Student: What surface of the target does this binder cover?

Tutor: A largely acidic patch of helix and loops on the molybdopterin synthase sulfur carrier subunit from Actinomycetota. All structures and outcomes here are computed, not measured in an assay.

Student: The target sequence is MAKALVRLPVGIAGPEGPARLECEGRTVGDALAACVAGQPRLRTRIFREDGSVWVGIFVNGHNIRQGGGLDTPLRDGDEIRLLPPIAGG

The starting nanobody, numbered sequentially along its chain, is QVQLVETGGGLVQTGGSLRLSCKASGRTDSLRTAGWFRQAPGKERDFVAKILIKIGIKTYADSVKGRFTISRDNASNMVYLLMNNLKPEDTAVYYCAASESYADGLYEESDYNYWGQGTQVTVSS

The predicted pose of the binder on its target:
């Protein structure tokens, strides 16, 4: 288990939601699952009904789509940055 | 190693209900997606439903949406498929499947690493 800092823009967290959450997981997907468990309203803002993601996801500045996706491993202190969906998707 | 065992199949009349169960054993804490597939005689094994185990998001094939419900009890390592308003075209061998991955899609037989032996569901008219 790794403790990661998840950074949430207002478009995902909402105006009263947290800009940052500390979430644990072995992978990006696990950490986001932990975030959703603590903040259930985030589930539909991050995940589509089929389990894919709406949002761009970067770990330490690197887009996870160009690597292991939600299966990307985490280390303690990693930063996960979420970006709002791109137009057209 | 993960082993999956389905139970709950049987014969039921059109309009009836059944609940299928899938017990996972072995190294189950690495599982991230569970699903149900079905295979009618002479046909391919088709996607029915999946659940992201840790996230809780559920996805259904169009043909069963509104009638079937997938769920999971993480404490017992059980995955369920509640099938309501059954029709003769639902007759098939039903298979539980699991993956250690969140991977996109997971609608195809080849996307899953672990499979049960299947349980027969027969819906009479």
């Amino acid at each position: 288990m790794a403790k990661a800092l998840v950074r949430l823009p207002v478009g995902i967290a909402g105006p009263e939601g947290p800009a940052r959450l500390e979430c644990e997981g072995r992978t990006v997907g696990d950490a986001l699952a932990a975030c959703v468990a603590g903040q259930p309203r985030l589930r539909t803002r991050i995940f589509r009904e089929d389990g894919s993601v709406w949002v761009g996801i970067f770990v330490n500045g690197h887009n996870i789509r160009q690597g292991g996706g939600l299966d990307t491993p985490l280390r303690d202190g990693d930063e996960i940055r979420l970006l709002p969906p791109i137009a057209g998707g | 190693q993960v082993q999956l065992v389905e139970t709950g199949g049987g014969l039921v009349q059109t309009g009836g209900s059944l609940r299928l169960s899938c017990k996972a054993s072995g190294r189950t804490d690495s599982l991230r997606t569970a699903g149900w597939f079905r295979q009618a005689p002479g046909k391919e094994r088709d996607f029915v439903a999946k659940i992201l185990i840790k996230i809780g998001i559920k996805t259904y094939a169009d043909s069963v949406k509104g009638r079937f419900t997938i769920s999971r009890d993480n404490a017992s390592n059980m995955v369920y498929l509640l099938m309501n308003n059954l029709k003769p075209e639902d007759t098939a061998v039903y298979y539980c499947a699991a993956s250690e991955s969140y991977a996109d899609g997971l609608y195809e037989e080849s996307d899953y690493n672990y499979w049960g032996q299947g349980t027969q569901v027969t819906v009479s008219s």

Give a verdict on the binder replacements R32H + L52F + D104E: tighter, looser, or the same?

Tutor: Much looser, as predicted. In the starting design, CDR1's Arg32 forms a salt bridge with target Asp30, CDR2's Leu52 rests on target Gly51, and CDR3's Asp104 grazes target Ser52. The variant has no reliable pose; mostly neutral histidine may forfeit the bridge.

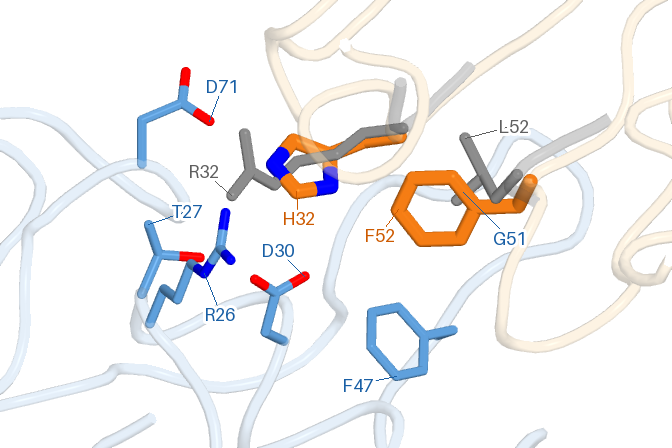
R32H + L52F near target Asp30 and Gly51, with old side chains gray, new ones orange and target residues blue. Only one of the repeated predictions is pictured each time, with dashes for its possible hydrogen bonds; some don't hold up in repeat predictions, and the text doesn't count them.

Student: True or false: L52P + S101N + Y102Q weakens binding.

Tutor: True, predicted binding falls sharply. In CDR3, Ser101 hydrogen-bonds to target Asp71, while Tyr102 lies against target Gly29 and Leu70 and hydrogen-bonds to Asp30 and Asp71. Losing that ring or kinking CDR2 with proline could explain why the variant cannot be placed confidently.

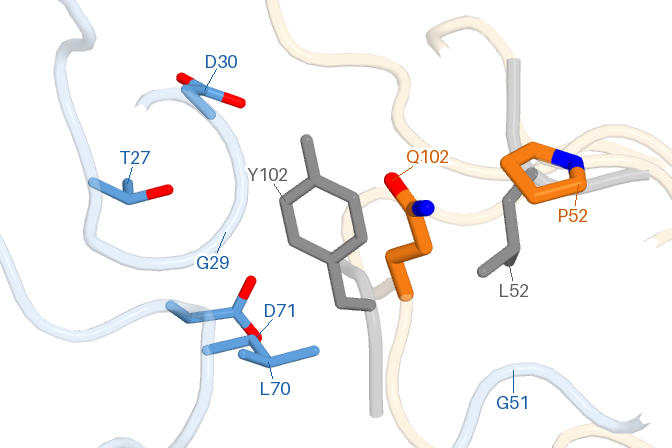
Y102Q + L52P overlaid on the earlier pose, near target Asp30, Gly51 and Leu70.

Student: Describe the consequence of Y102F + Y107D.

Tutor: Decline, by prediction. The pose becomes uncertain. Phenylalanine lacks the hydroxyl for bonding to target Asp30, and Asp107 puts negative charge where CDR3 brushes target Asp50. Either may hurt.

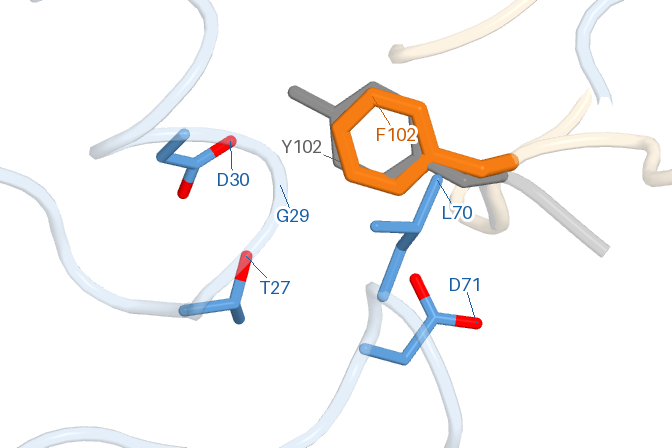
Y102F near target Gly29, Asp30 and Leu70.

Student: What's the binding outcome of K54V?

Tutor: A large predicted reduction, with no dependable pose. CDR2's Lys54 makes a salt bridge with target Asp30. Short, uncharged valine cannot, so this lone replacement suggests the bridge matters.

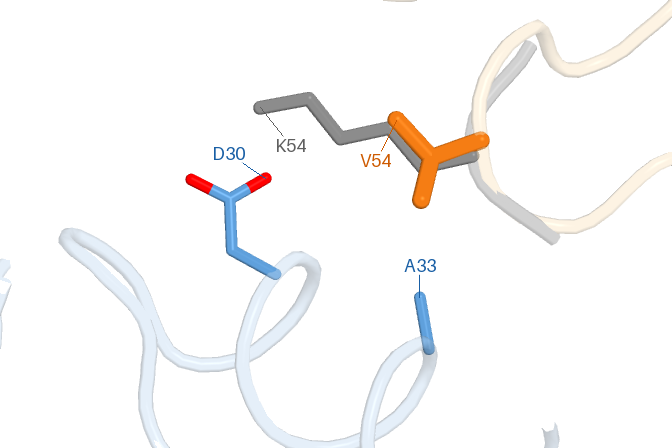
K54V near target Asp30 and Ala33.

Student: How does I57M + D104S alter recognition?

Tutor: Predicted recognition is about unchanged. CDR2's Ile57 touches target Phe47, Glu49 and Gly51; methionine touches Arg43 and Glu49, perhaps an even trade. Ser104 stays peripheral. We keep the starting sequence as the working design.

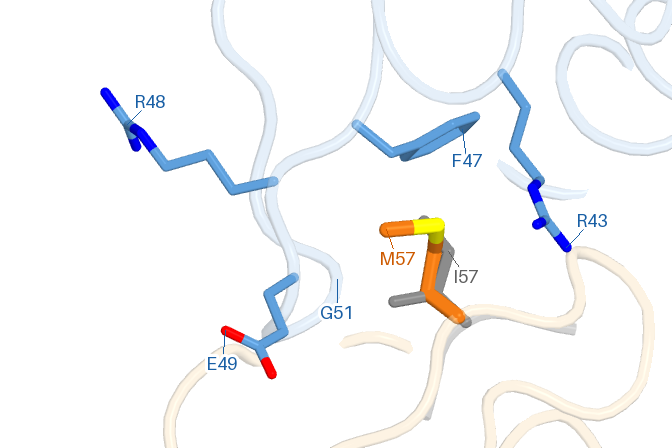
I57M near target Arg43, Phe47 and Glu49.

Student: Is I55L + S101M + Y102F tighter, looser, or the same?

Tutor: Looser, in prediction, and its placement is unclear. CDR2's Ile55 nestles against target Ala33 and Phe47, where leucine may fit differently. The other replacements remove hydroxyls that bond to target Asp71 and Asp30.

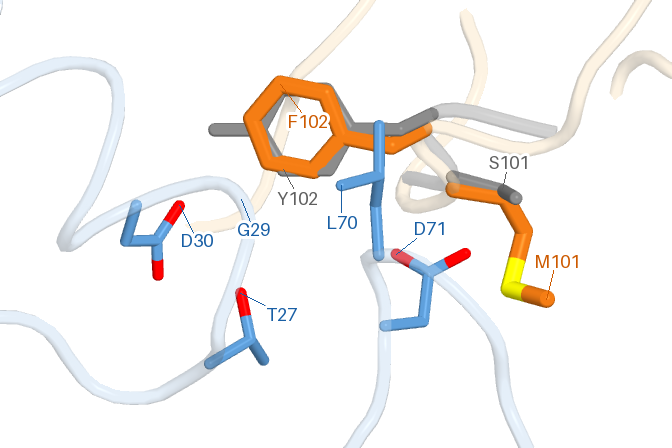
Y102F + S101M near target Asp30 and Asp71.

Student: True or false: I55Q + S101T + Y107G weakens binding.

Tutor: True, it is predicted weaker, without a trustworthy pose. Polar glutamine may suit target Ala33 and Phe47 poorly, though the two CDR3 replacements could also contribute.

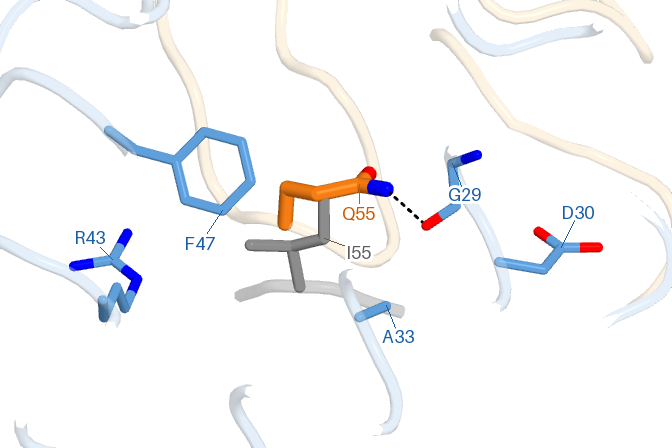
I55Q near target Ala33 and Phe47.

Student: A verdict on K58Y?

Tutor: Improvement, by prediction. At this CDR2 position, both lysine and tyrosine only skim target Glu49, so the contacts don't explain it. Tyr58 enters the working design.

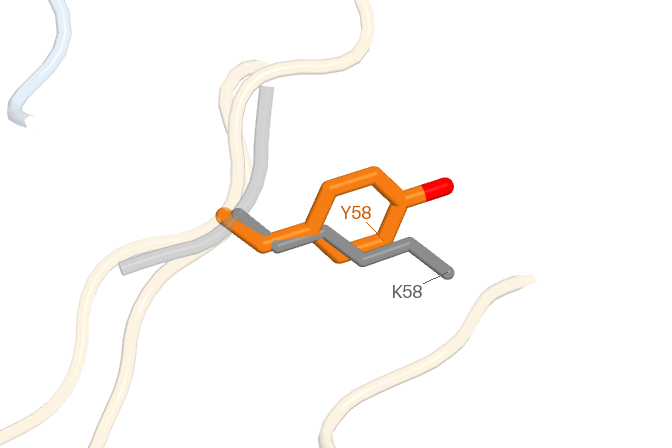
K58Y, with no target residue close enough to draw.

Student: What's the outcome of K50N?

Tutor: A predicted reduction. CDR2's Lys50 lightly touches target Asp50; asparagine makes no lasting contact. Ser101 loses its bond to target Asp71, though Tyr102 gains bonds to the Gly29 and Asp30 backbone. Positive charge probably helps near this acidic loop.

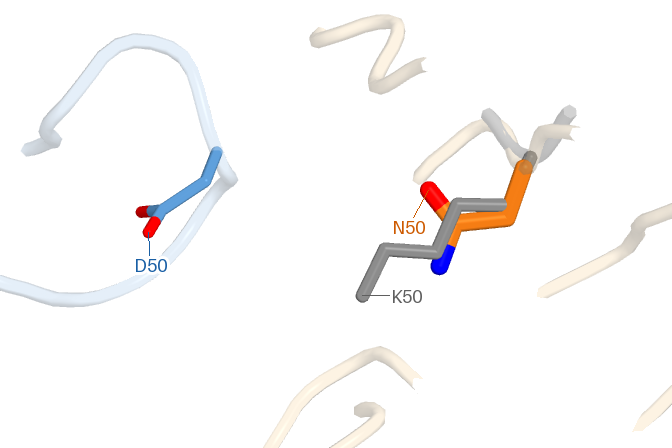
K50N near target Asp50.

Student: How does R32N + L52S + I55W alter recognition?

Tutor: Predicted recognition worsens greatly, and no pose is convincing. Asparagine cannot form the salt bridge with target Asp30, serine offers Gly51 less surface, and tryptophan may crowd Phe47.

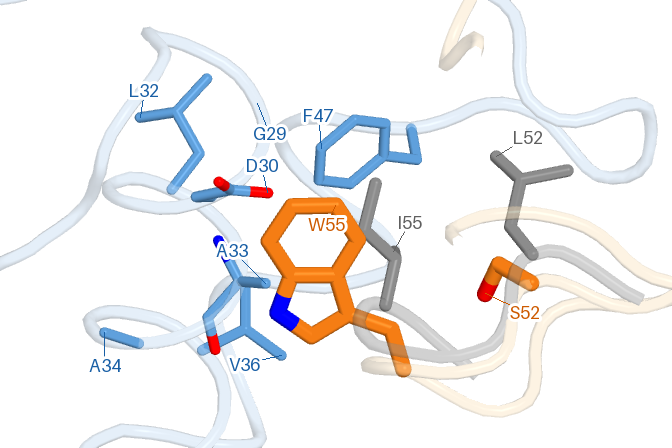
I55W + L52S overlaid on the earlier pose, near target Ala33 and Phe47.

Student: Your verdict on T33I + G56I + S101H?

Tutor: Tighter, as modelled. His101 leans on target Asp71 in place of serine's hydrogen bond. CDR1's position 33 stays off the target, and CDR2's position 56 still grazes target Arg43. Lys54 gains packing with target Asp30, while Thr59 loses it with Asp50. Credit cannot be divided, and all three join the working design.

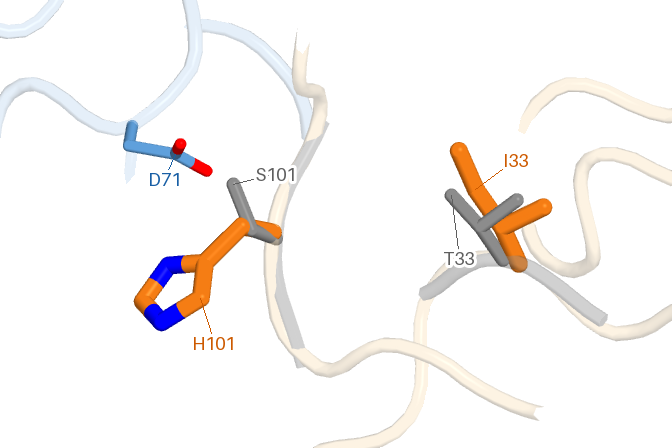
S101H + T33I, with target Asp71.

Student: True or false: L52F + L106G weakens binding.

Tutor: False, predicted binding strengthens. Phe52 covers target Asp50 as well as Gly51, plausibly because a flat ring suits that exposed backbone. CDR3's position 106 makes no persistent contact either way. Ile57 gains target Gly51 and Ala103 bonds through its backbone to target Asp71, though Lys54 loses its packing. Both replacements are kept. L52F appeared in an earlier losing combination, so context matters.

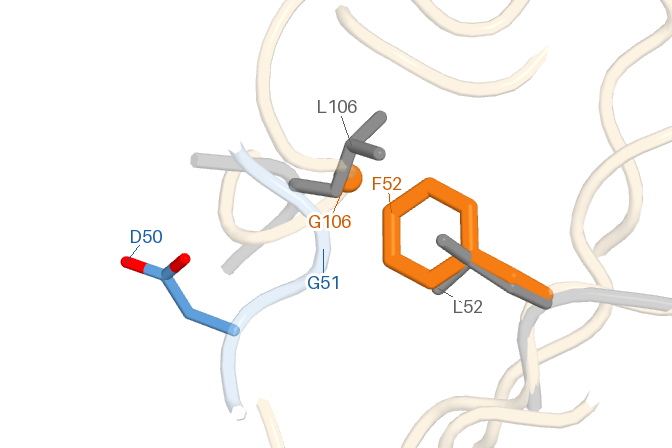
L52F + L106G, with target Asp50 and Gly51.

Student: Sum up I55S.

Tutor: Decline, and a large predicted one. Serine keeps the backbone bond to target Arg43 and the contact with Phe47, and even touches Ala33. Contacts alone don't explain this; isoleucine probably buries more nonpolar surface.

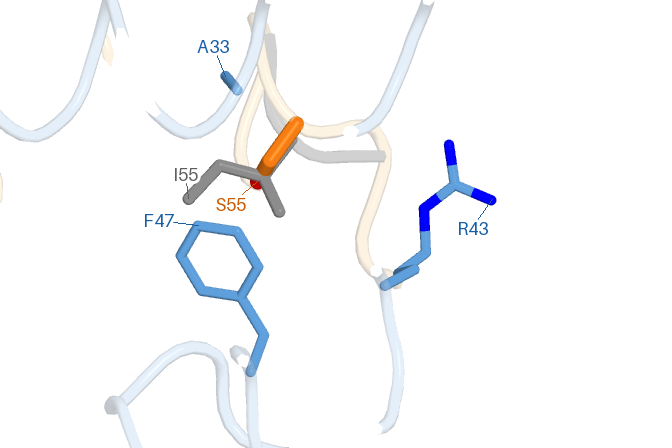
I55S near target Ala33, Arg43 and Phe47.

Student: What's the outcome of Y102L + G105I?

Tutor: A large predicted reduction. Leu102 still meets target Gly29 and Leu70 but loses the hydrogen bond to Asp30 and the packing against Asp71. CDR3's Ile105 newly reaches target Asp50, while Ile57 leaves Gly51. The lost tyrosine is a likely cause, though not isolated.

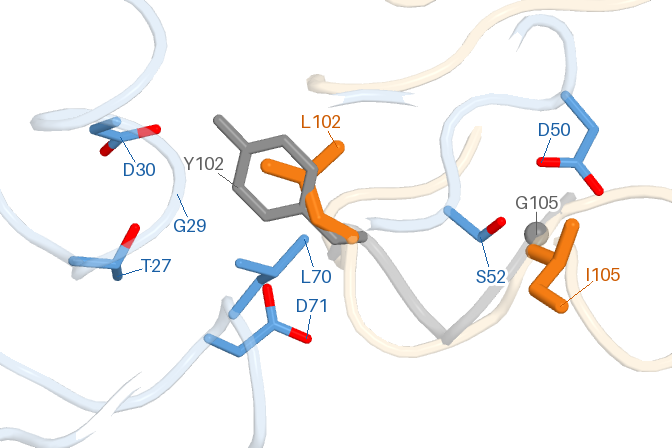
Y102L + G105I near target Asp30, Asp50 and Leu70.

Student: How does I57Y + H101S alter recognition?

Tutor: It worsens greatly in prediction. Tyr57 gains target Arg48 and a bond to the Phe47 backbone but leaves Gly51, and Ile55 loses its bond to target Arg43. Ser101 again bonds to target Asp71. The new bonds apparently don't compensate, perhaps because the bulky ring displaces CDR2.

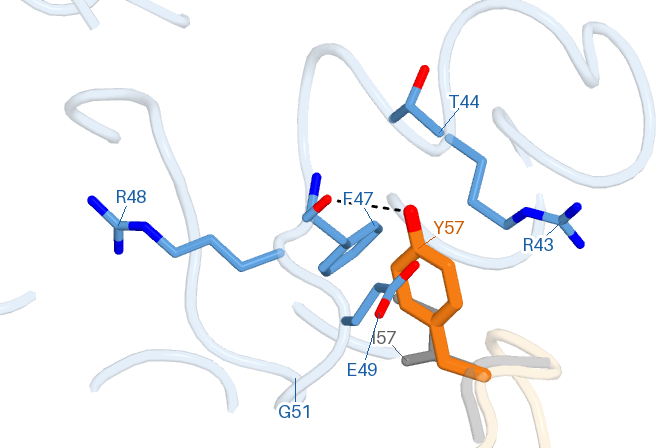
I57Y near target Arg43, Phe47 and Arg48.

Student: Tighter, looser, or the same for H101R + Y102W?

Tutor: Predicted looser. Arg101, like histidine in the working design, hardly meets target Asp71. Trp102 retains tyrosine's contacts and adds target Ala33, so the contacts leave the loss unexplained.

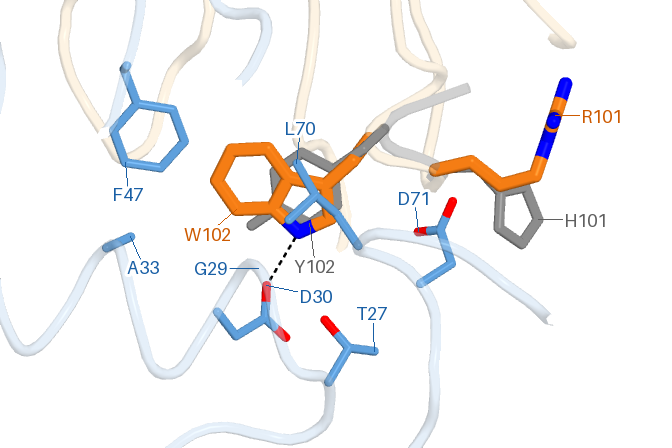
Y102W + H101R near target Asp30, Ala33 and Asp71.

Student: True or false: F52L + Y102R weakens binding.

Tutor: True, predicted binding drops steeply and the pose is unresolved. The rings over target Gly51 and Leu70 both go, and arginine's charge evidently doesn't make up the difference.

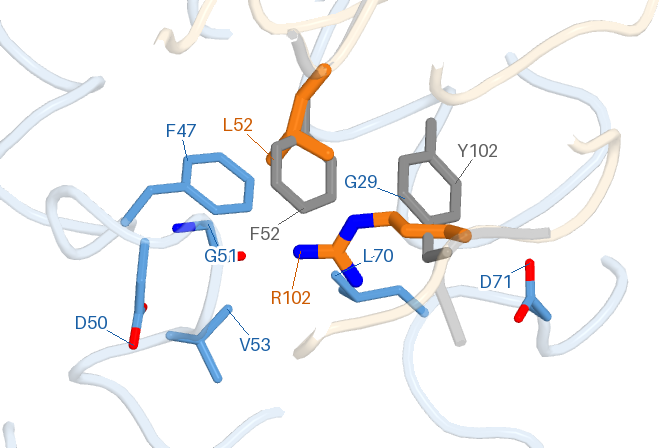
Y102R + F52L overlaid on the earlier pose, near target Gly51 and Leu70.

Student: A verdict on R32K + I56N + H101S?

Tutor: Decline, large in prediction. Lys32 keeps the salt bridge to target Asp30, Asn56 still skims Arg43, and Ser101 bonds to Asp71. Contacts offer no explanation, though two replacements remove residues from an earlier gain.

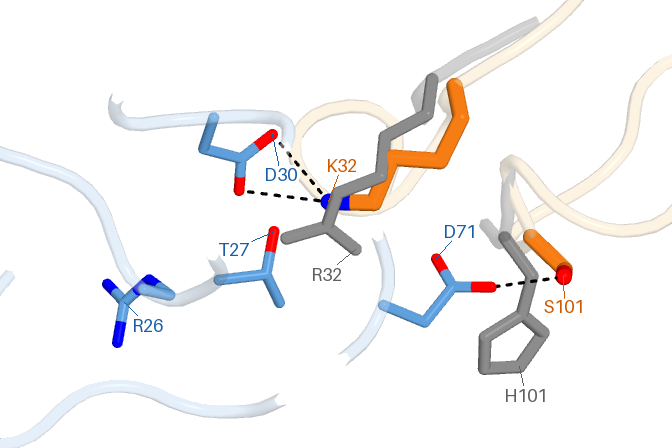
R32K + H101S near target Asp30 and Asp71.

Student: What's the outcome of R32H + T59Q?

Tutor: A large predicted reduction, with no credible pose. Histidine probably loses the bridge to target Asp30. CDR2's Thr59 now bonds to the target Glu49 backbone and rests on Asp50, a fit that longer glutamine may spoil.

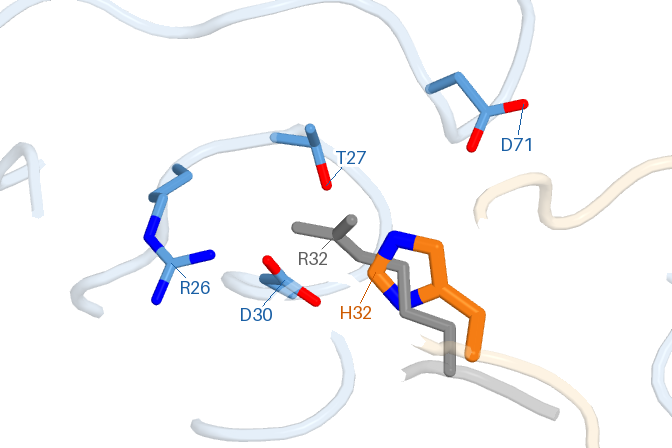
R32H near target Arg26 and Asp30.

Student: Which design comes out best?

Tutor: The working design with T33I + L52F + G56I + K58Y + S101H + L106G. It is predicted to bind far better than the start, with a confident interface. Its sequence is QVQLVETGGGLVQTGGSLRLSCKASGRTDSLRIAGWFRQAPGKERDFVAKIFIKIIIYTYADSVKGRFTISRDNASNMVYLLMNNLKPEDTAVYYCAASEHYADGGYEESDYNYWGQGTQVTVSS

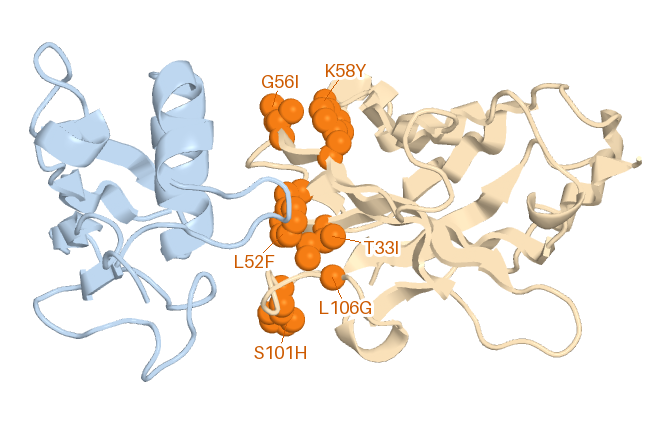
The final complex, with the target pale blue, the binder pale orange and side chains that differ from the start as orange spheres.

Student: So what does this target want?

Tutor: The predictions favor positive side chains near its aspartates: binder Arg32 and Lys54 at target Asp30, and Lys50 by target Asp50. They favor nonpolar Ile55 and Ile57 against target Phe47, a Phe52 ring over target Asp50 and Gly51, and a compact hydrogen-bonding Thr59 at the target Glu49 backbone. Binder Tyr102 supplies both a ring for target Gly29 and Leu70 and a hydroxyl for Asp30; every variant replacing it fares worse, although each carries other replacements.

The clearest things to avoid, each shown by a lone replacement, are removing the charge at binder position 50 or 54 and putting a small polar residue at 55. Extra contacts alone are no assurance of better predicted binding.